# Mutating a minibinder against molybdopterin synthase

The starting design was a 75-residue minibinder that set two helices, two strands and nearby loops against the molybdopterin synthase catalytic subunit of a Saprospiraceae bacterium.

Target: MESQIHLTDLPLDPSGIHQYLSTPASGGIVVFTGTVRDHNQDLRVIRLEFEAYEPMAIKEMERLAQVCSEQWPCHRIAIHHRLGILGVGEIPVVIGVSTAHRQEAFAACQFLIDALKVHVPIWKKEVFTDGSQWVSAHP

Starting binder: SMSFHDFLLRLARKRNEISEQEAAERVREFYRANGIEEADEVKIQAQFTPKGIRLTLERPNGKVFGNEAILPPGQ

Here is the predicted structure of the unmutated complex.
């Protein structure tokens, strides 16, 4: 299994990630793209701000890729997260998995996004039109 | 191996057994055990809260990061 772990303040590239996941042996590719919504409950979002202690965040994403590959026969895994200030419609996260068949790709990709939101130490601050609001110590 | 989040929950459960200073030292040890060489350059403060543990990390350039783990209800 091969993985690509990327933590960056530059825009993510979902199509490049899809190309990385393509292999001749892969009959299933699943990619999750998170996007910044314009609201949360009744509050209108101006922006999200993502921050992390990068060395520990990278180690945790690497650990998740390893745990995932122990559960499913993954060919390639991509976990990309953006840091810094993101406006509505921008992409904080792209997670993808390629496998021989689609069932494993769906299961592995869902595992990775769910586990990332629990275990990876990336702060998310949501800023609303009525002021700043601190929401979570996880992405 | 144990995730950092699960490690923080373990520290929070020990709030009546260890000091905040000792909790911060255990976080530094966890960073070292995970091959994070920069761990010695970061100021680490831990605070036990009513619901868990909060960390504050300050880099040499003055940039500050927080991290937090919240115990499930009834723990």
């Amino acid at each position: 299994m091969e993985s690509q772990i990327h933590l960056t303040d530059l825009p993510l590239d979902p199509s490049g990630i899809h190309q990385y996941l393509s292999t001749p042996a892969s009959g299933g590719i699943v990619v999750f793209t998170g996007t910044v919504r314009d609201h949360n409950q009744d509050l209108r979002v101006i922006r999200l701000e993502f921050e992390a202690y990068e060395p520990m965040a990278i180690k945790e994403m690497e650990r998740l890729a390893q745990v995932c590959s122990e559960q499913w026969p993954c060919h390639r895994i991509a976990i990309h997260h953006r840091l810094g200030i993101l406006g509505v419609g921008e992409i904080p996260v792209v997670i993808g998995v390629s496998t021989a068949h689609r069932q494993e790709a769906f299961a592995a990709c869902q595992f990775l996004i769910d586990a990332l939101k629990v275990h990876v130490p990336i702060w998310k601050k949501e800023v609303f039109t009525d002021g700043s609001q601190w929401v979570s110590a996880h992405p | 191996s144990m995730s950092f989040h699960d490690f923080l929950l373990r520290l929070a459960r020990k709030r009546n057994e260890i000091s905040e200073q000792e909790a911060a030292e255990r976080v530094r040890e966890f960073y070292r055990a995970n091959g994070i060489e920069e761990a010695d350059e970061v100021k680490i403060q831990a605070q036990f809260t009513p619901k868990g543990i909060r960390l504050t990390l300050e880099r040499p350039n003055g940039k500050v990061f927080g991290n937090e783990a919240i115990l499930p209800p009834g723990q």

All structures and binding outcomes here were computed, and none was tested by experiment.

Binder F4, F30, Y31 and I36 gathered around M56 on a target helix, while binder Y31, I36, V42, L57 and R59 surrounded Y53 on the preceding target loop. Binder S3 hydrogen-bonded to target H119, and the binder's third strand ran past target E51, A52 and W123.

## Step 1: F4L

Binder F4, in the first helix, lay against target M56, E60 and P121, and its backbone hydrogen-bonded to E60. With leucine, computed binding went down sharply. The model found no reliable pose, perhaps because the smaller, branched side chain could not span the same surface.

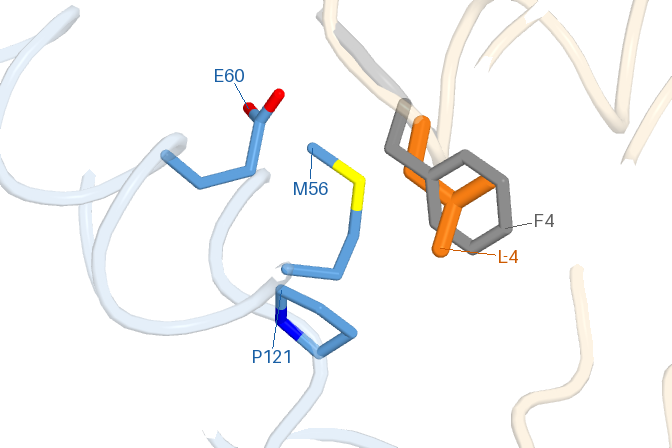
F4L overlaid on the earlier pose, with the old side chain gray, the new one orange, and target M56, E60 and P121 blue. In every panel, a dashed line is a polar contact in that particular model; the text follows the consensus of the predictions, so the two can differ.

## Step 2: M2D/V42F

Both mutations fell in binder loops, where M2 grazed target E60 and R63 and V42 rested on target Y53. The pair was far less likely to bind, by the model, and had no dependable placement. Aspartate may have repelled E60, or phenylalanine crowded Y53.

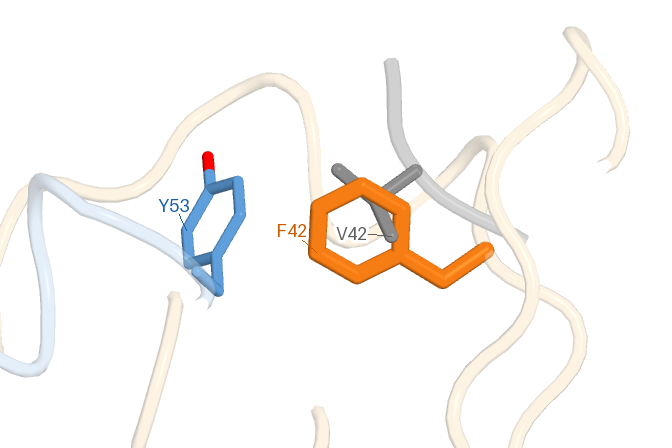
V42F beside target Y53.

## Step 3: F30W/E38A

Binder F30, in the second helix, touched target M56, while loop residue E38 brushed target Y53 and P55. The modelled interface deteriorated badly, leaving no clear pose. An oversized ring beside M56 was one possible cause, but its effect could not be separated from the loss of glutamate.

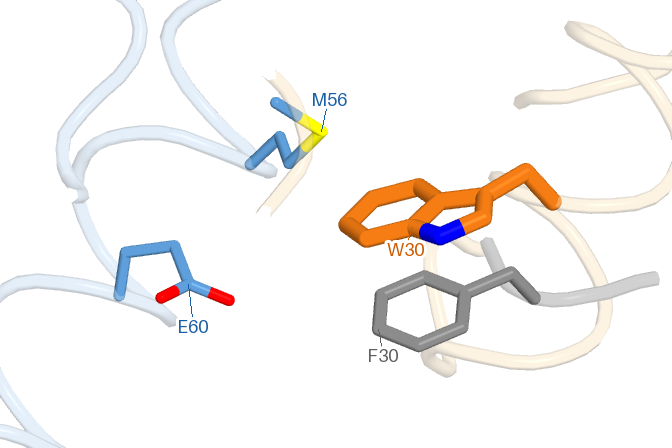
F30W with target M56 and E60.

## Step 4: F4E/H5Y

This step replaced the binder ring lying on target M56, E60 and P121, along with its neighbour H5, which scarcely reached target V118 and H119. Computed binding held about level, and the starting design remained the current lead.

Binder E4 kept the backbone hydrogen bond but lost the packing and brought a like charge near target E60, and binder F30 left M56. Binder Y5, however, settled against V118 and H119, which may have offset those costs.

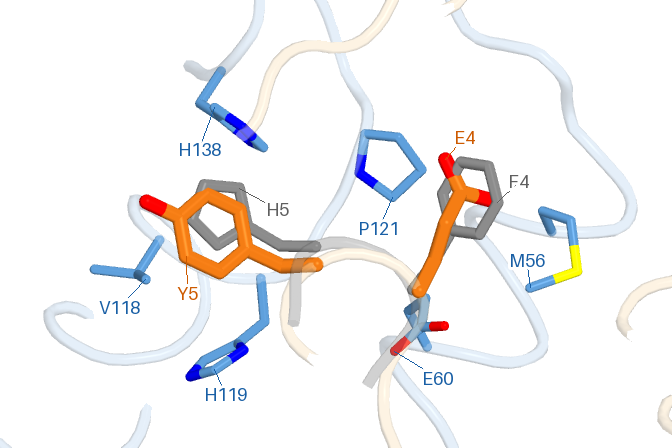
F4E/H5Y among target M56, E60, V118, H119 and P121.

## Step 5: H5E

Binder H5, at the edge of target V118 and H119, was next changed alone. Glutamate made binding much less likely in the model, and no trustworthy pose emerged. A charged side chain without a ring probably suited this partly nonpolar patch poorly.

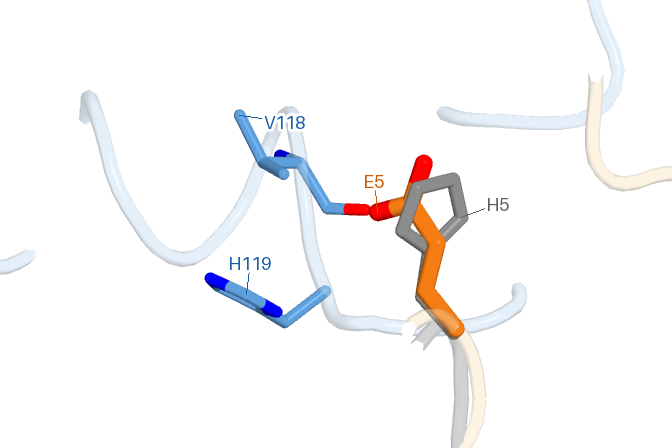
H5E overlaid on the earlier pose, near target V118 and H119.

## Step 6: N67T

Binder N67, on the third strand, lightly touched target P121, W123 and A137. The modelled interface was essentially as good with threonine, which was not kept. Binder F65 gained contact with P121, but T67 only skimmed P121 and A137, apparently exchanging one marginal contributor for another.

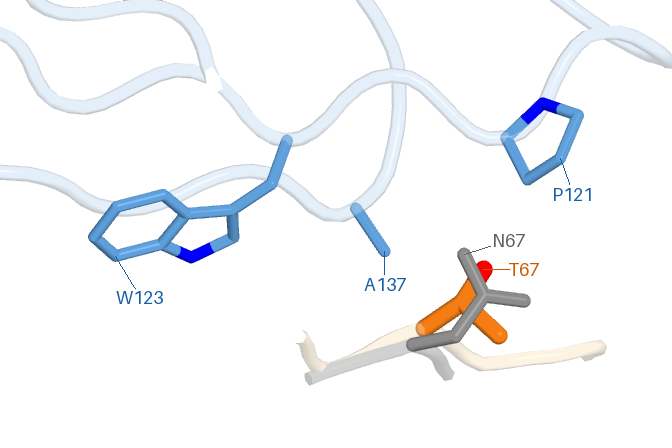
N67T with target P121, W123 and A137.

## Step 7: L57M

From the binder's second strand, L57 pressed against target Y53. Methionine lowered computed binding. It made no lasting target contact, although binder N67 now met target P121. Branched leucine likely supported the tyrosine ring better than a flexible chain could.

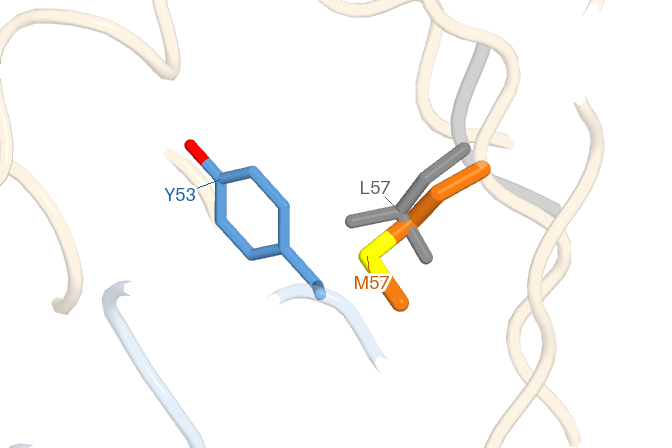
L57M beside target Y53.

## Step 8: K63W

Binder K63, on the third strand, made only glancing contact with target E51. Computed binding fell steeply with tryptophan, and the binder could not be placed reliably. Losing a positive charge near an acidic patch may have mattered, as may the added bulk.

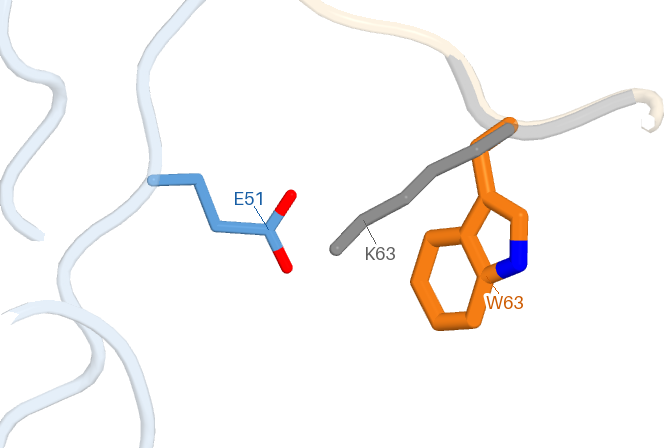
K63W overlaid on the earlier pose, near target E51.

## Step 9: S3L

Just before the first helix, binder S3 sat against target H119 and hydrogen-bonded to it. The leucine variant was less likely to bind, by the model. Its pose was uncertain, plausibly because a leucine side chain cannot supply that bond.

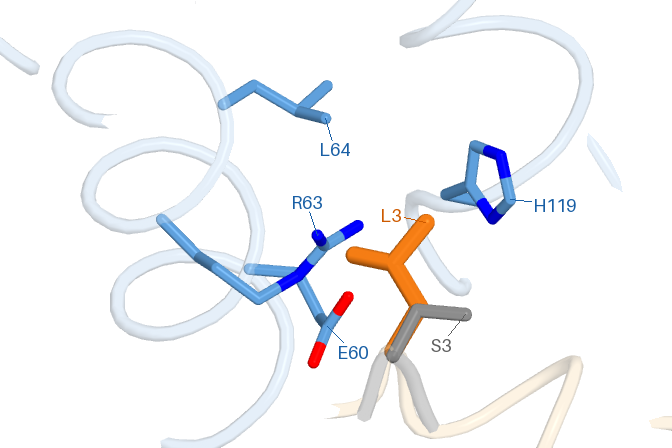
S3L overlaid on the earlier pose, with target E60, R63, L64 and H119.

## Step 10: H5Q

Glutamine offered a neutral replacement for binder H5 and its faint contacts with target V118 and H119. Computed binding went down, with no settled pose. The loss was milder than with glutamate, suggesting that removing the ring and adding negative charge each carried a cost.

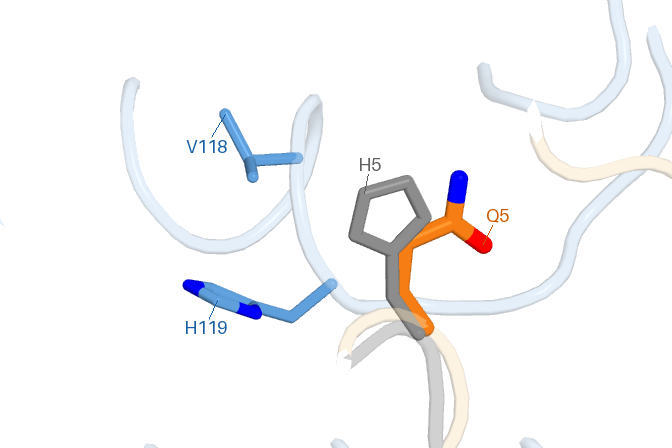
H5Q near target V118 and H119.

## Step 11: S3D/E68G

Binder S3, the partner of target H119, was mutated together with third-strand E68, which just reached target A137. The modelled interface deteriorated and the placement became unclear. Aspartate might have been unwelcome near target E60, or glycine might have loosened the strand.

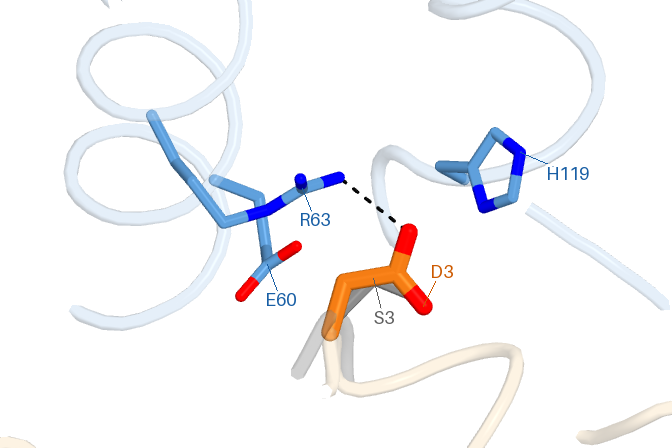
S3D with target E60, R63 and H119.

## Step 12: F4Y

This mutation added a hydroxyl to the binder ring covering target M56, E60 and P121. Computed binding went up greatly, and the variant became the current lead.

Y4 kept the same contacts, including the backbone hydrogen bond. Elsewhere, binder N34 met target M56, binder E38 hydrogen-bonded to target Y53, and binder R59 reached target P55, while binder I36 left Y53. The hydroxyl showed no new bond to explain the gain, so a subtle reseating of the binder was a possible cause.

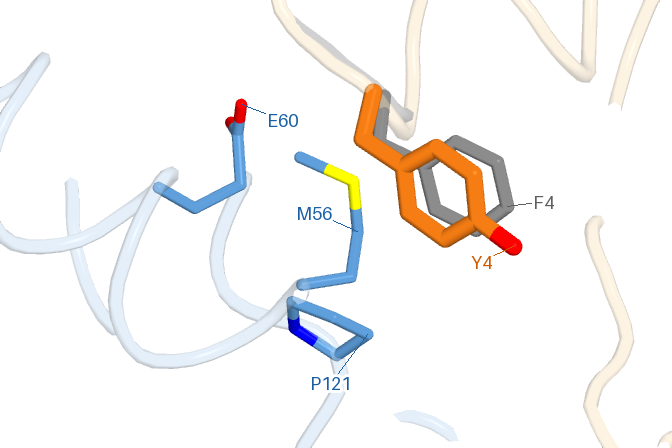
F4Y with target M56, E60 and P121.

## Step 13: F65I/G66E

On the third strand of the new lead, F65 covered target E51, A52 and Y53, while G66 hardly touched target W123. The modelled interface improved, and both mutations were carried forward.

Binder I65 preserved those contacts, E66 lay against W123, and binder V42 regained Y53. Glutamate supplied a side chain for the tryptophan to rest on, and isoleucine generally favors strands, so either could have helped.

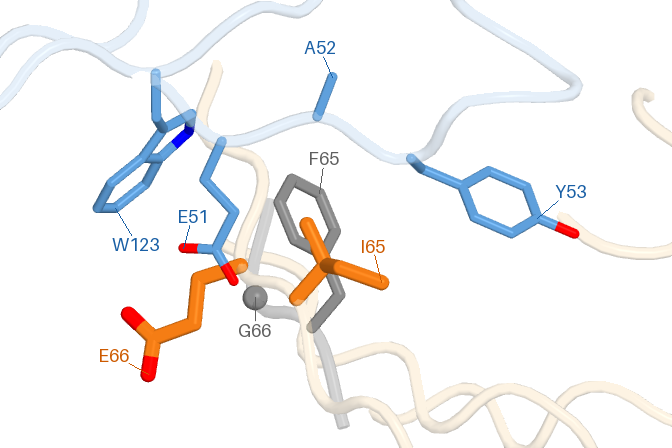
F65I/G66E along target E51, A52, Y53 and W123.

## Step 14: N67E

In the current lead, binder N67 only brushed target Y53, P121 and W123. Glutamate made the design more likely to bind, by the model, and was retained. E67 rested against W123, probably because its longer chain reached a ring that asparagine and, in an earlier background, threonine did not engage well.

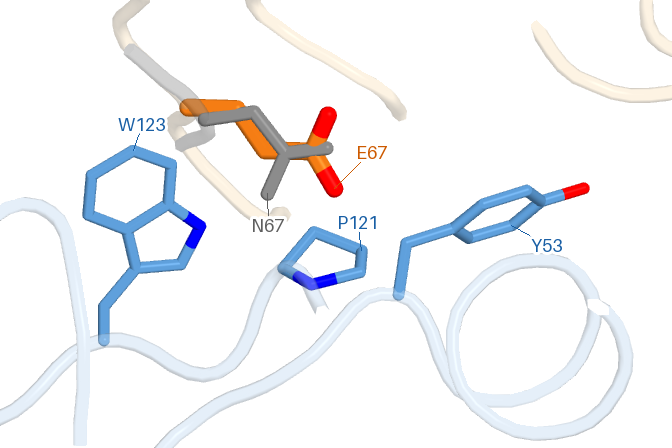
N67E with target Y53, P121 and W123.

## Step 15: E38K/R59K

Binder E38 touched and hydrogen-bonded to target Y53, and second-strand R59 lay across target Y53 and P55. With lysine at both, computed binding dropped, so the lead stood.

Binder K59 formed salt bridges with target E51 and E54 and a hydrogen bond to the target A52 backbone. Yet binder K38 nearly lost Y53, and binder K63 traded its salt bridge with E54 for contact with E51. Packing also lapsed between binder S3 and target H119, and binder N34 and target M56. The new charge pairs seemingly could not repay these losses.

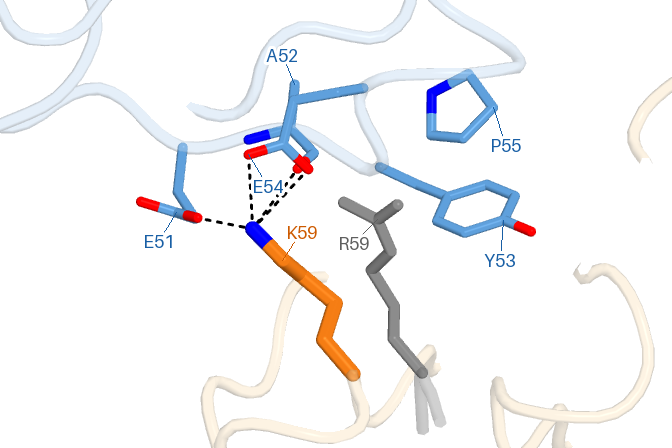
R59K among target E51, A52, Y53, E54 and P55.

## Step 16: S1D/L57Y

The binder's terminal S1 grazed target R63, and its L57 supported target Y53. The double mutant was far less likely to bind, by the model, and lacked a credible pose. Tyrosine may have overfilled the space beside Y53, though the aspartate could also have contributed.

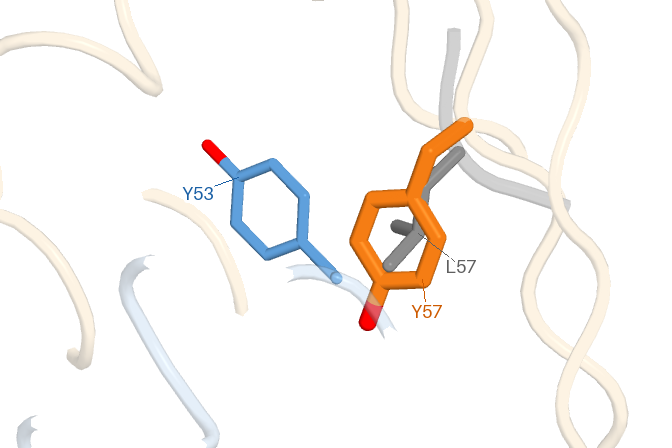
L57Y beside target Y53.

## Step 17: Y4R/V42A

Binder Y4 covered target M56, E60 and P121, and binder V42 touched target Y53. The modelled interface deteriorated severely.

Binder R4 retained M56, P121 and the backbone bond to E60, and added a hydrogen bond to the target H119 backbone, but stopped packing against E60. Binder A42 made no stable contact. Binder I36 lost target K59, and binder I65 exchanged target A52 for W123. Weaker packing probably outweighed the gains, including a salt bridge from binder R59 to target E54, but neither mutation was isolated.

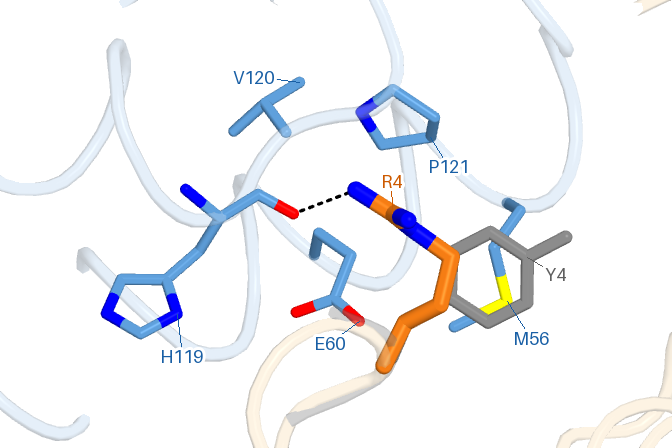
Y4R with target M56, E60, H119, V120 and P121.

## The final design

The best design came from step 14 and carried F4Y/F65I/G66E/N67E. Its interface was confidently predicted, with computed binding far above the start.

Final binder: SMSYHDFLLRLARKRNEISEQEAAERVREFYRANGIEEADEVKIQAQFTPKGIRLTLERPNGKVIEEEAILPPGQ

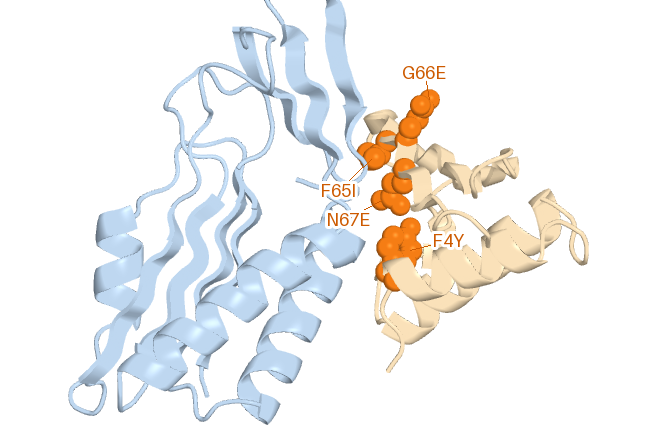
The final complex, with the target pale blue, the binder pale orange and the mutated side chains as orange spheres.

## What this target wants from a binder

The predictions favored close packing around target M56 and Y53. At M56, this meant tyrosine at binder position 4, supported by F30, Y31, N34 and I36. Around Y53, it meant binder Y31, modest branched side chains at 42, 57 and 65, a hydrogen-bonding glutamate at 38 and arginine at 59, although several of these were changed only in pairs or not at all.

At the edges, the model preferred serine at binder position 3 for target H119, a ring at 5, and lysine at 63 near target E51 and E54. It also rewarded a third strand that reached target W123, as binder E67 and E68 finally did.

The predictions argued against leucine at binder positions 3 or 4, glutamate or glutamine at 5, methionine at 57 and tryptophan at 63. More tentatively, they discouraged bulkier rings at 30, 42 or 57, and giving up packing around target Y53 to gain salt bridges.